Editing a nanobody against a DUF305 domain-containing protein

Target, a DUF305 domain-containing protein from an Actinomycetes bacterium: MSCGDSPPRPRRTTRASLPPSRPPSGPERPMRLRRLIAPAIALLPLVLSACSGHGAHGGAQPAATTETATGLGIDDDNVAFARGMIGHHQQAVEMADLALSPSAKASPTVRALATRIKAEQSPEIEQMTQWLVGWGRPVALADHDGHDMVKMTGMMTDEEMTQLAGAKGVGFDTLWLSLMIEHHRSAIEAASTAKTAGSDAGVIALADRIITSQQAEIAEMQGLLDGQG

Starting nanobody, numbered sequentially along its chain: QVQLQESGGGLVQAGGSLRLSCKASGILVSLYVVTWYRQAPGKERELVALILSSGFTDTVDSVKGRFTISRDNVQNTVYLEMNNLKPEDTAVYYCNAASLRYGRDYWGQGTQVTVSS

Folding the sequences together gives this model.
């Protein structure tokens, strides 16, 4: 189980500040490694080697199953977090695109913030996508699964998105900032929950970054709202 | 109406190459996540590769370096280029287009790929 291959990294030209995607993942993860196997397998070895001294030593080395069975290192809470947060982030990217549309006539300050949020959240969508691919789990749940409609609390309704799309100028700025603050608060709550659910180390690291960066963005947006008065 | 139509499958010897196409009508592939799945006889369907609306792509480890997914927005088509094919790549390959936020997806009918030793 050595760590043989590094997975390809998502390409972030000029975005060296984001950590690279984990190679599949490992930690455990890959295939024939892979999803089951994929794993991958391995770290472990087996340990063969003699590790802990008790008992059923020989028959109890499911090393390949601990790495190769892609589901063994990842429980459903990690998958639910990744899928839910992908949908949540996609809505933030859509809200940012509304701010960047000429029809919104958003202020330069709101447009700059929208650009930053899009630049930060798109790579996080890619990272969570890579996790789901590496875990062998669908990235989007479709109607046949019945779960694709799960929304985090605090996401914008279709009516709110329509209202935002029709707003202009200062009215757009005020509405966009208010809605994005609420949107960020729900991401922070979901990330906090994911940290307490026994989550994968990569999930915990992303959740920490979401909490830190989005708390700072909430403070910035709240300051903008307070200054508009 | 929405349709996804796969083409490009066939019989090829191990080590060979094929290029699958998923041509869409009724939707724009650039607005969806498009995923290739495959199902070998007697096995569950598995994800092979995907492309997000942003253009980001990923593939499962078993085909990484051999398969490449790409999109042509003018032709409204997503491709899966498969190189260095192996007998274990033999399967029916399916194209799926889904939204990351909404509950609708679309499936093609599948195209058979058979890799002979």
């Amino acid at each position: 189980m050595s760590c043989g291959d590094s997975p390809p990294r998502p390409r972030r030209t000029t975005r060296a500040s984001l950590p690279p995607s984990r190679p599949p993942s490992g930690p455990e993860r890959p295939m024939r490694l892979r999803r089951l196997i994929a794993p991958a397998i391995a770290l472990l070895p087996l340990v063969l080697s003699a590790c802990s001294g008790h008992g059923a030593h020989g028959g109890a080395q499911p090393a390949a199953t601990t790495e190769t069975a892609t589901g063994l290192g990842i429980d459903d809470d990690n998958v639910a977090f990744a899928r839910g947060m992908i949908g949540h982030h996609q809505q933030a990217v859509e809200m940012a695109d509304l701010a960047l549309s000429p029809s919104a006539k958003a202020s330069p300050t709101v447009r700059a913030l929208a650009t930053r949020i899009k630049a930060e959240q798109s790579p996080e969508i890619e990272q969570m996508t890579q996790w789901l691919v590496g875990w062998g789990r669908p990235v989007a749940l479709a109607d046949h699964d019945g779960h694709d409609m799960v929304k985090m609390t605090g996401m914008m309704t279709d009516e709110e998105m329509t209202q935002l799309a029709g707003a202009k100028g200062v009215g757009f700025d005020t509405l966009w900032l208010s809605l994005m603050i609420e949107h960020h608060r729900s991401a922070i709550e979901a990330a906090s929950t994911a940290k307490t659910a026994g989550s994968d180390a990569g999930v915990i690291a992303l959740a920490d970054r979401i909490i830190t960066s989005q708390q700072a963005e909430i403070a910035e947006m709240q300051g903008l709202l307070d200054g508009q008065g | 109406q929405v349709q996804l139509q796969e083409s490009g499958g066939g019989l090829v010897q191990a080590g060979g190459s094929l290029r699958l196409s998923c041509k869409a009508s009724g939707i724009l592939v650039s607005l969806y996540v498009v995923t290739w799945y495959r199902q070998a006889p007697g096995k569950e369907r598995e994800l092979v590769a995907l492309i997000l609306s942003s253009g980001f792509t990923d593939t499962v480890d078993s085909v990484k370096g051999r398969f490449t997914i790409s999109r042509d927005n003018v032709q409204n088509t997503v491709y899966l280029e498969m190189n260095n094919l192996k007998p274990e790549d033999t399967a029916v390959y399916y194209c799926n287009a889904a939204s990351l936020r909404y509950g609708r997806d679309y499936w093609g009918q599948g195209t058979q790929v058979t890799v002979s030793s």

All structures and binding effects described here were computed, and none was measured.

Design 1. The edits were D58Y/R101D. The binder's D58, in CDR2, lay against target V133, while R101, in CDR3, ran along target G87, Q90 and Q91 and formed a salt bridge with E94. The pair was predicted to bind much more weakly, so the starting design remained the incumbent. No reliable pose emerged. An aspartate at 101 may have been repelled by E94, and tyrosine may have been too bulky beside V133, but the two effects could not be separated.

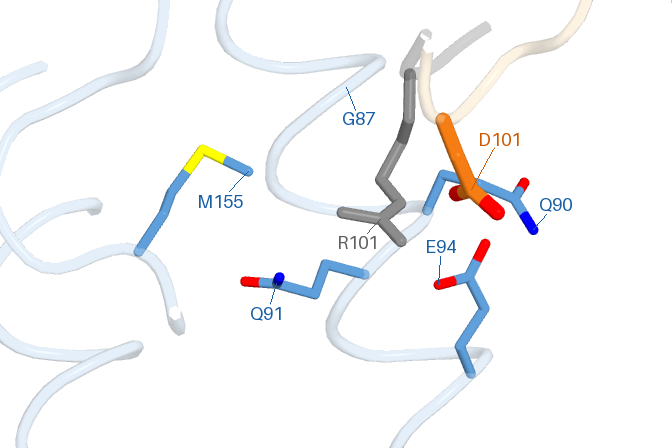
R101D laid onto the earlier pose near target G87, Q90, Q91 and E94, with the old side chain gray, the new one orange and the target's residues blue. These views use one predicted model apiece and draw its polar contacts as dashes; the description keeps to bonds found in a majority of the models.

Design 2. R101S/D105E changed CDR3 at R101, the partner of target E94, and at D105, which rested on target loop residue A142. These edits were expected to hurt badly and were dropped. The variant could not be placed with confidence. Serine gave up the salt bridge and glutamate lengthened an acidic side chain, but there were no contacts to show whether either change, or their combination, was responsible.

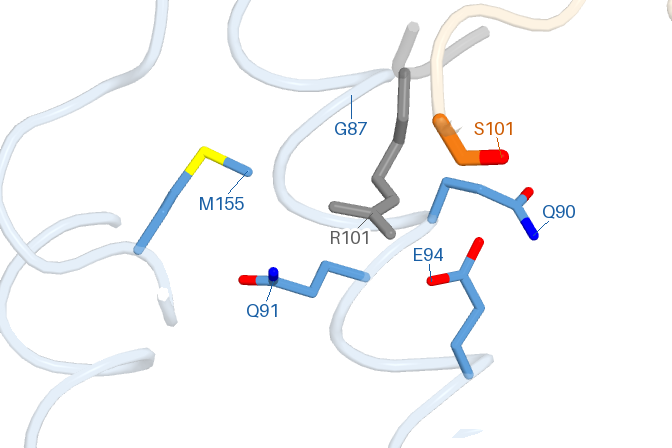
R101S laid onto the earlier pose, beside target G87, Q90, Q91 and E94.

Design 3. Next came L52Y/F56N/R104N. In CDR2, L52 touched target T129 and F56 covered E126, T129 and Q130 on the same helix; in CDR3, R104 only grazed target D143. Predicted binding was far weaker, and the incumbent stood. The binding geometry was left uncertain. Trading a broad aromatic ring for a small polar amide plausibly removed useful packing against the helix, though the other edits may have contributed.

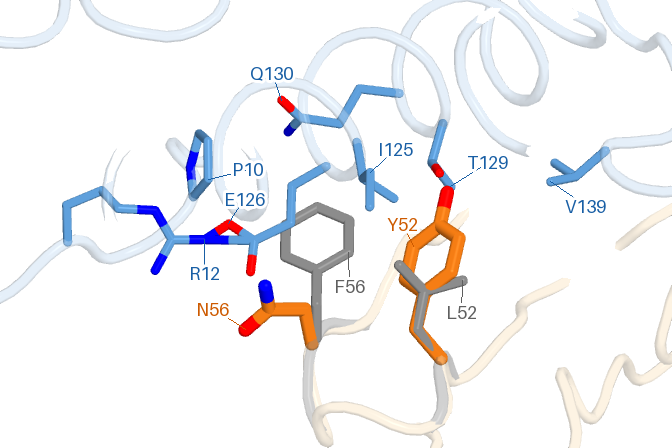
L52Y/F56N overlaid on the earlier pose, with target I125, E126, T129 and Q130.

Design 4. V34T/D58A/R104L put an edit in each CDR. The binder's V34, in CDR1, had no lasting target contact, D58 sat against target V133, and R104 brushed target D143. This design was predicted to bind more tightly and became the incumbent, carrying all three edits forward. In a shifted pose, A58 still met V133, while neither T34 nor L104 engaged the target steadily. Alanine probably suited the nonpolar valine better than a carboxylate, which is costly to strip of water, but the gain could not be assigned to one edit.

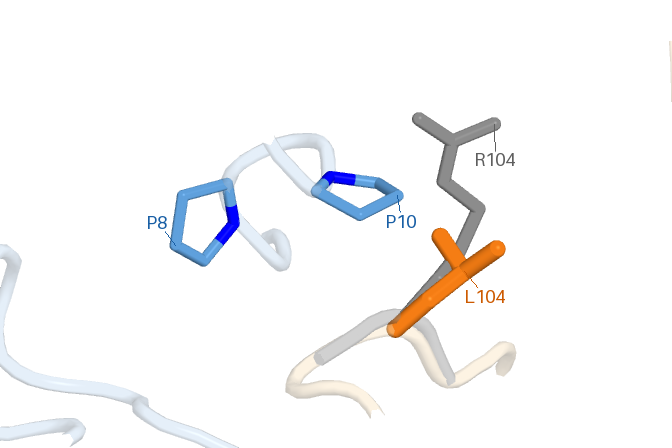
R104L with the old binder laid onto the new pose, showing target P8 and P10.

Design 5. L52I/F56L/T59S fell entirely within CDR2, where L52 met target T129, F56 lay across E126, T129 and Q130, and T59 just reached V133. Though chemically conservative, the set was predicted to be very harmful and was discarded. It gave no dependable pose. As in design 3, positions 52 and 56 had both changed, suggesting that side-chain shape mattered against this helix and that hydrophobicity alone was not enough.

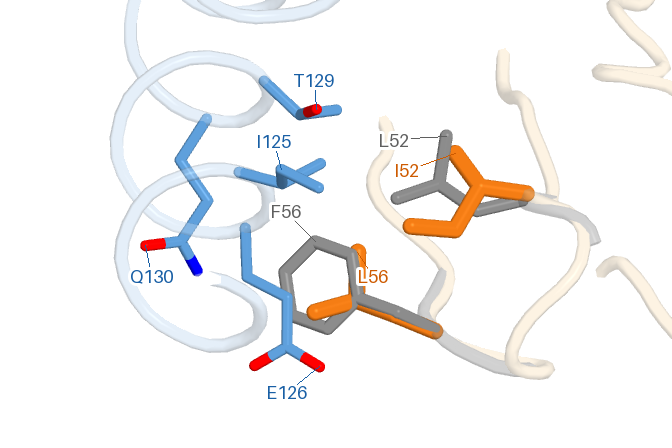
L52I/F56L placed on the earlier pose, next to target I125, E126, T129 and Q130.

Design 6. The single edit Y102T replaced a CDR3 tyrosine that, in the incumbent, leaned on target K151 and hydrogen-bonded to D158. It was expected to help, and the design took over as incumbent. The binder moved, bringing T102 against target M149 and adding a contact between its L100 and target V139. The improvement belonged to this edit alone. The smaller side chain may have let CDR3 settle into nonpolar contacts worth more than the lost hydrogen bond.

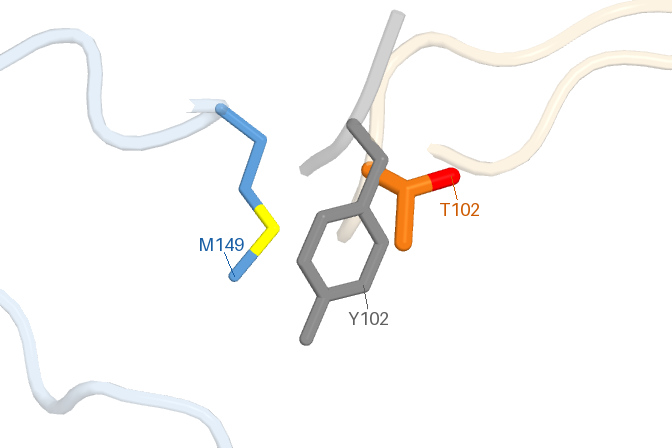
Y102T and target M149, with the old binder laid onto the new pose.

Design 7. The edits were L31R/L100F/G103N. L31, in CDR1, had no consistent target partner. In CDR3, L100 touched target I86, Q90, V139 and A140, and G103 made a backbone-to-backbone hydrogen bond with target A142. The combination was predicted to be harmless but no better, so it was not kept. The pose shifted, with F100 retaining the leucine's partners and adding G87, while N103 only skimmed A142, D143 and H144. Broader packing at 100 may have offset the loss of the backbone bond. R31 remained unengaged.

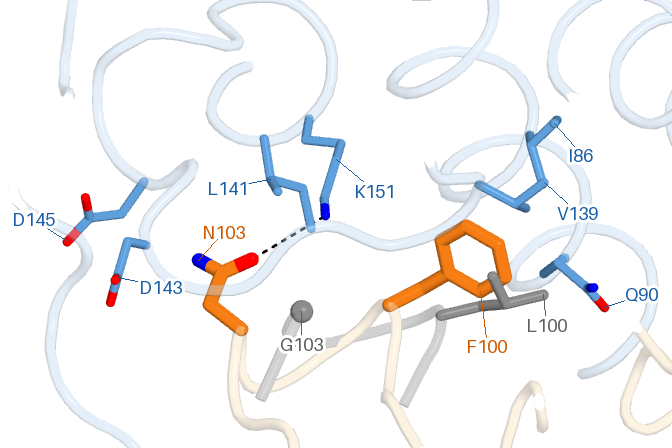
L100F/G103N among target I86, Q90, V139, L141 and D143.

Design 8. L50I/S99N/R101L altered CDR2's L50, which sat against target T129, V133 and V139, along with CDR3's S99, lightly touching target A140, and R101, by then salt-bridged to target E94 and D158. Predicted binding was about the same, and the incumbent stayed. I50 and N99 kept their predecessors' contacts, L101 lay against Q91, and the binder's L100 lost V139 as the pose moved. The salt bridges therefore appeared dispensable in this background, unless the other edits had compensated. Exposed charge pairs often contribute little, because water competes for both partners.

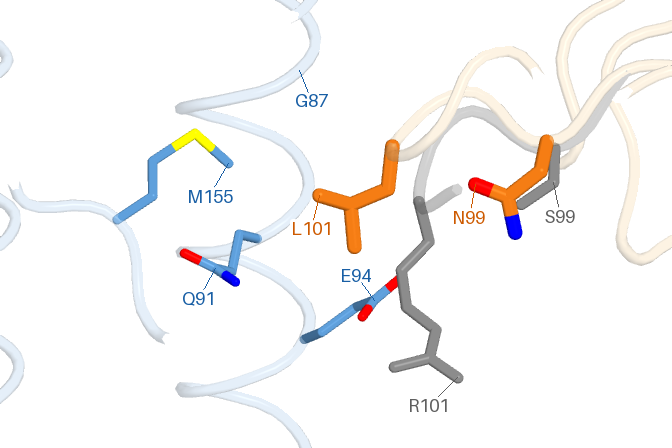
S99N/R101L with the old binder overlaid on the new pose, showing target G87, Q91, E94 and M155.

Design 9. F56L/G103T/D105Q changed the CDR2 ring lying over target E126, T129 and Q130, the CDR3 glycine bonded to the backbone of target A142, and the nearby aspartate that grazed A142. The design was predicted to bind far more weakly and was set aside. In its altered pose, L56 no longer reached Q130, the binder's L52 lost its packing on T129, and T103 merely brushed D143, without the backbone bond. Q105 stayed marginal at A142. Since design 7 had tolerated losing that bond, the thinner CDR2 packing seemed the likelier cause, although F56L was not isolated.

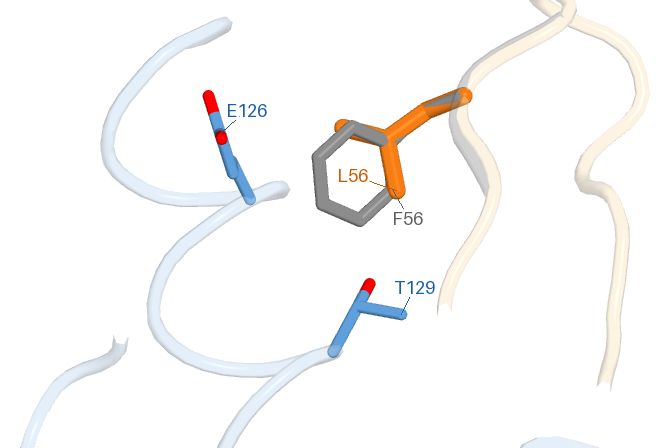
F56L beside target E126 and T129, with the old binder laid onto the new pose.

Design 10. Y32N/R101S replaced a CDR1 tyrosine with no stable target contact and the CDR3 arginine paired with target E94 and D158. Together the edits were predicted to be helpful, and both passed into the new incumbent. N32 now met Q90, and S101 fitted against Q90 and Q91 while hydrogen-bonding to E94. The accompanying shift gave the binder's S54 a hydrogen bond to target E126 and loosened L52 from T129. Small polar residues may have allowed a closer fit to the glutamine-bearing helix. Given design 2, however, any benefit of R101S seemed to depend on the surrounding sequence.

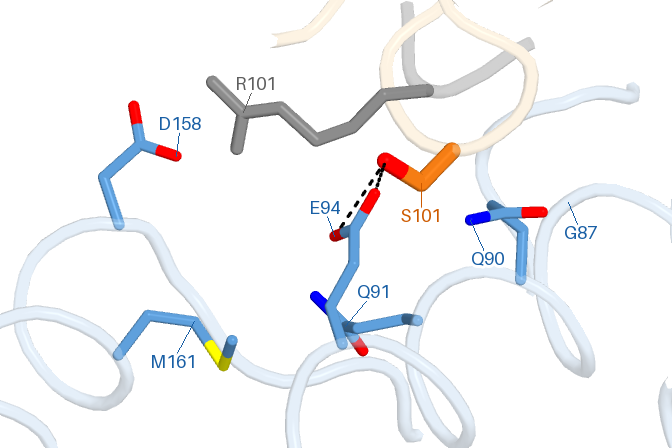
R101S with target G87, Q90, Q91, E94, D158 and M161.

Design 11. A98L/D105F changed two CDR3 residues at the fringe of the interface, where A98 lightly touched target A140 and D105 did the same at A142. The edits were expected to hurt severely, and the incumbent was retained. No convincing complex was obtained. Such faint contacts did not readily explain so large a loss; the bulkier side chains may have crowded the target loop or reshaped CDR3.

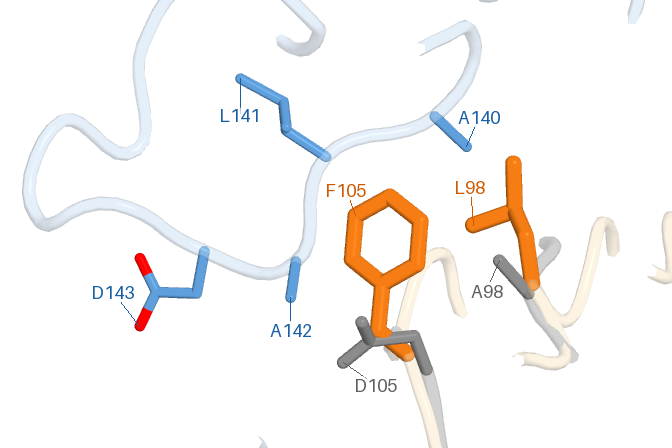
A98L/D105F laid onto the earlier pose, along target A140, L141, A142 and D143.

Design 12. In S54K/S101H/D105W, the outgoing residues were CDR2's S54, hydrogen-bonded to target E126, and CDR3's S101 and D105, the former bonded to target E94 beside Q90 and Q91 and the latter just reaching A142. Binding was predicted to be much weaker, and none of the edits was kept. The pose was unresolved. All three side chains had grown and both serine hydroxyls were gone, so crowding and lost hydrogen bonds were each plausible. Size at 101 was not a sufficient explanation, since arginine and leucine had been accommodated earlier.

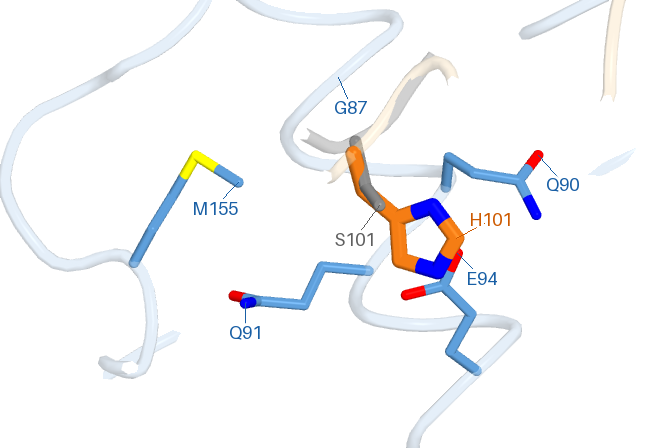
S101H overlaid on the earlier pose, near target G87, Q90, Q91 and E94.

Design 13. D105E alone lengthened the CDR3 aspartate that skimmed target A142. The edit was predicted to be harmless, with no real gain, and the incumbent was unchanged. E105 made only glancing contact with A140 and A142, consistent with a peripheral site that had room for another methylene. This variant contained both S101 and E105, as design 2 had, so that earlier loss apparently depended on the starting background.

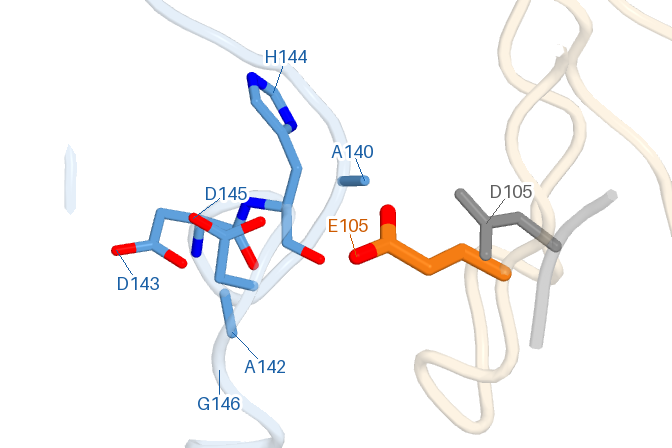
D105E beside target A140, A142, D143, H144, D145 and G146.

Design 14. N32S/L52I/A58P changed CDR1's N32, which rested on target Q90, and two CDR2 residues: L52, loosely touching target I125, E126 and T129, and A58, against V133. The set was predicted to be strongly harmful and was not adopted. No trustworthy placement was found. Serine may have fallen short of Q90, while proline or the beta-branched isoleucine may have distorted CDR2, but no single cause could be picked out.

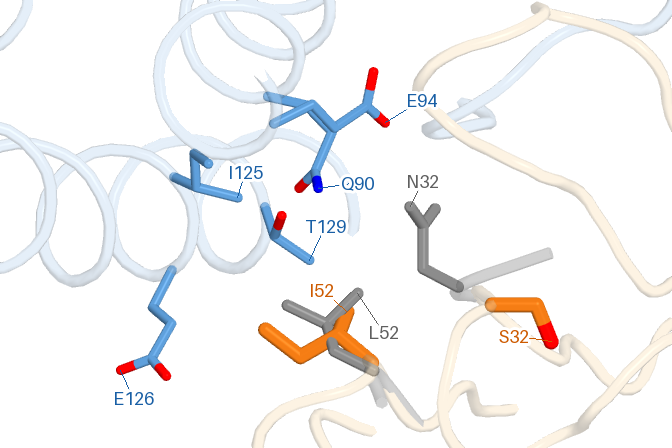
N32S/L52I placed on the earlier pose, with target Q90, E94, I125, E126 and T129.

The best overall was design 10, which carried Y32N/V34T/D58A/R101S/Y102T/R104L. It had a confidently modelled interface and was predicted to bind far more tightly than the start.

Final sequence: QVQLQESGGGLVQAGGSLRLSCKASGILVSLNVTTWYRQAPGKERELVALILSSGFTATVDSVKGRFTISRDNVQNTVYLEMNNLKPEDTAVYYCNAASLSTGLDYWGQGTQVTVSS

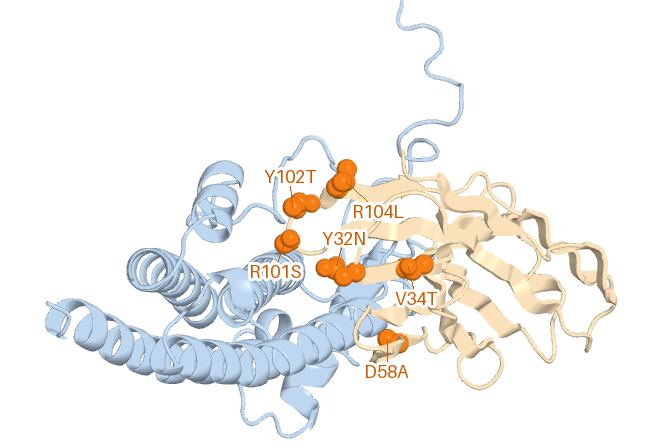
The whole final complex, with the target pale blue, the binder pale orange and the side chains that differ from the start as orange spheres.

The predictions favored a binder spanning two helical patches. Against target E126, T129, Q130 and V133, they favored a largely nonpolar face: framework L47, an aliphatic residue at 50 that also reached V139, aromatic F56 and small A58, with S54 hydrogen-bonding to E126. Against target I86, Q90, Q91 and E94, they favored a hydrophobic leucine or phenylalanine at 100 beside the small polar pair N32 and S101, with no salt bridge required. Threonine was preferred to tyrosine at 102, the only gain traced to a single edit.

The predictions disfavored every design that replaced the binder's F56 or L52, as well as those with tyrosine or proline at 58, aspartate or histidine at 101, lysine at 54, leucine at 98 or an aromatic at 105. Each of those edits came with others, so they marked risks to avoid rather than individually established causes.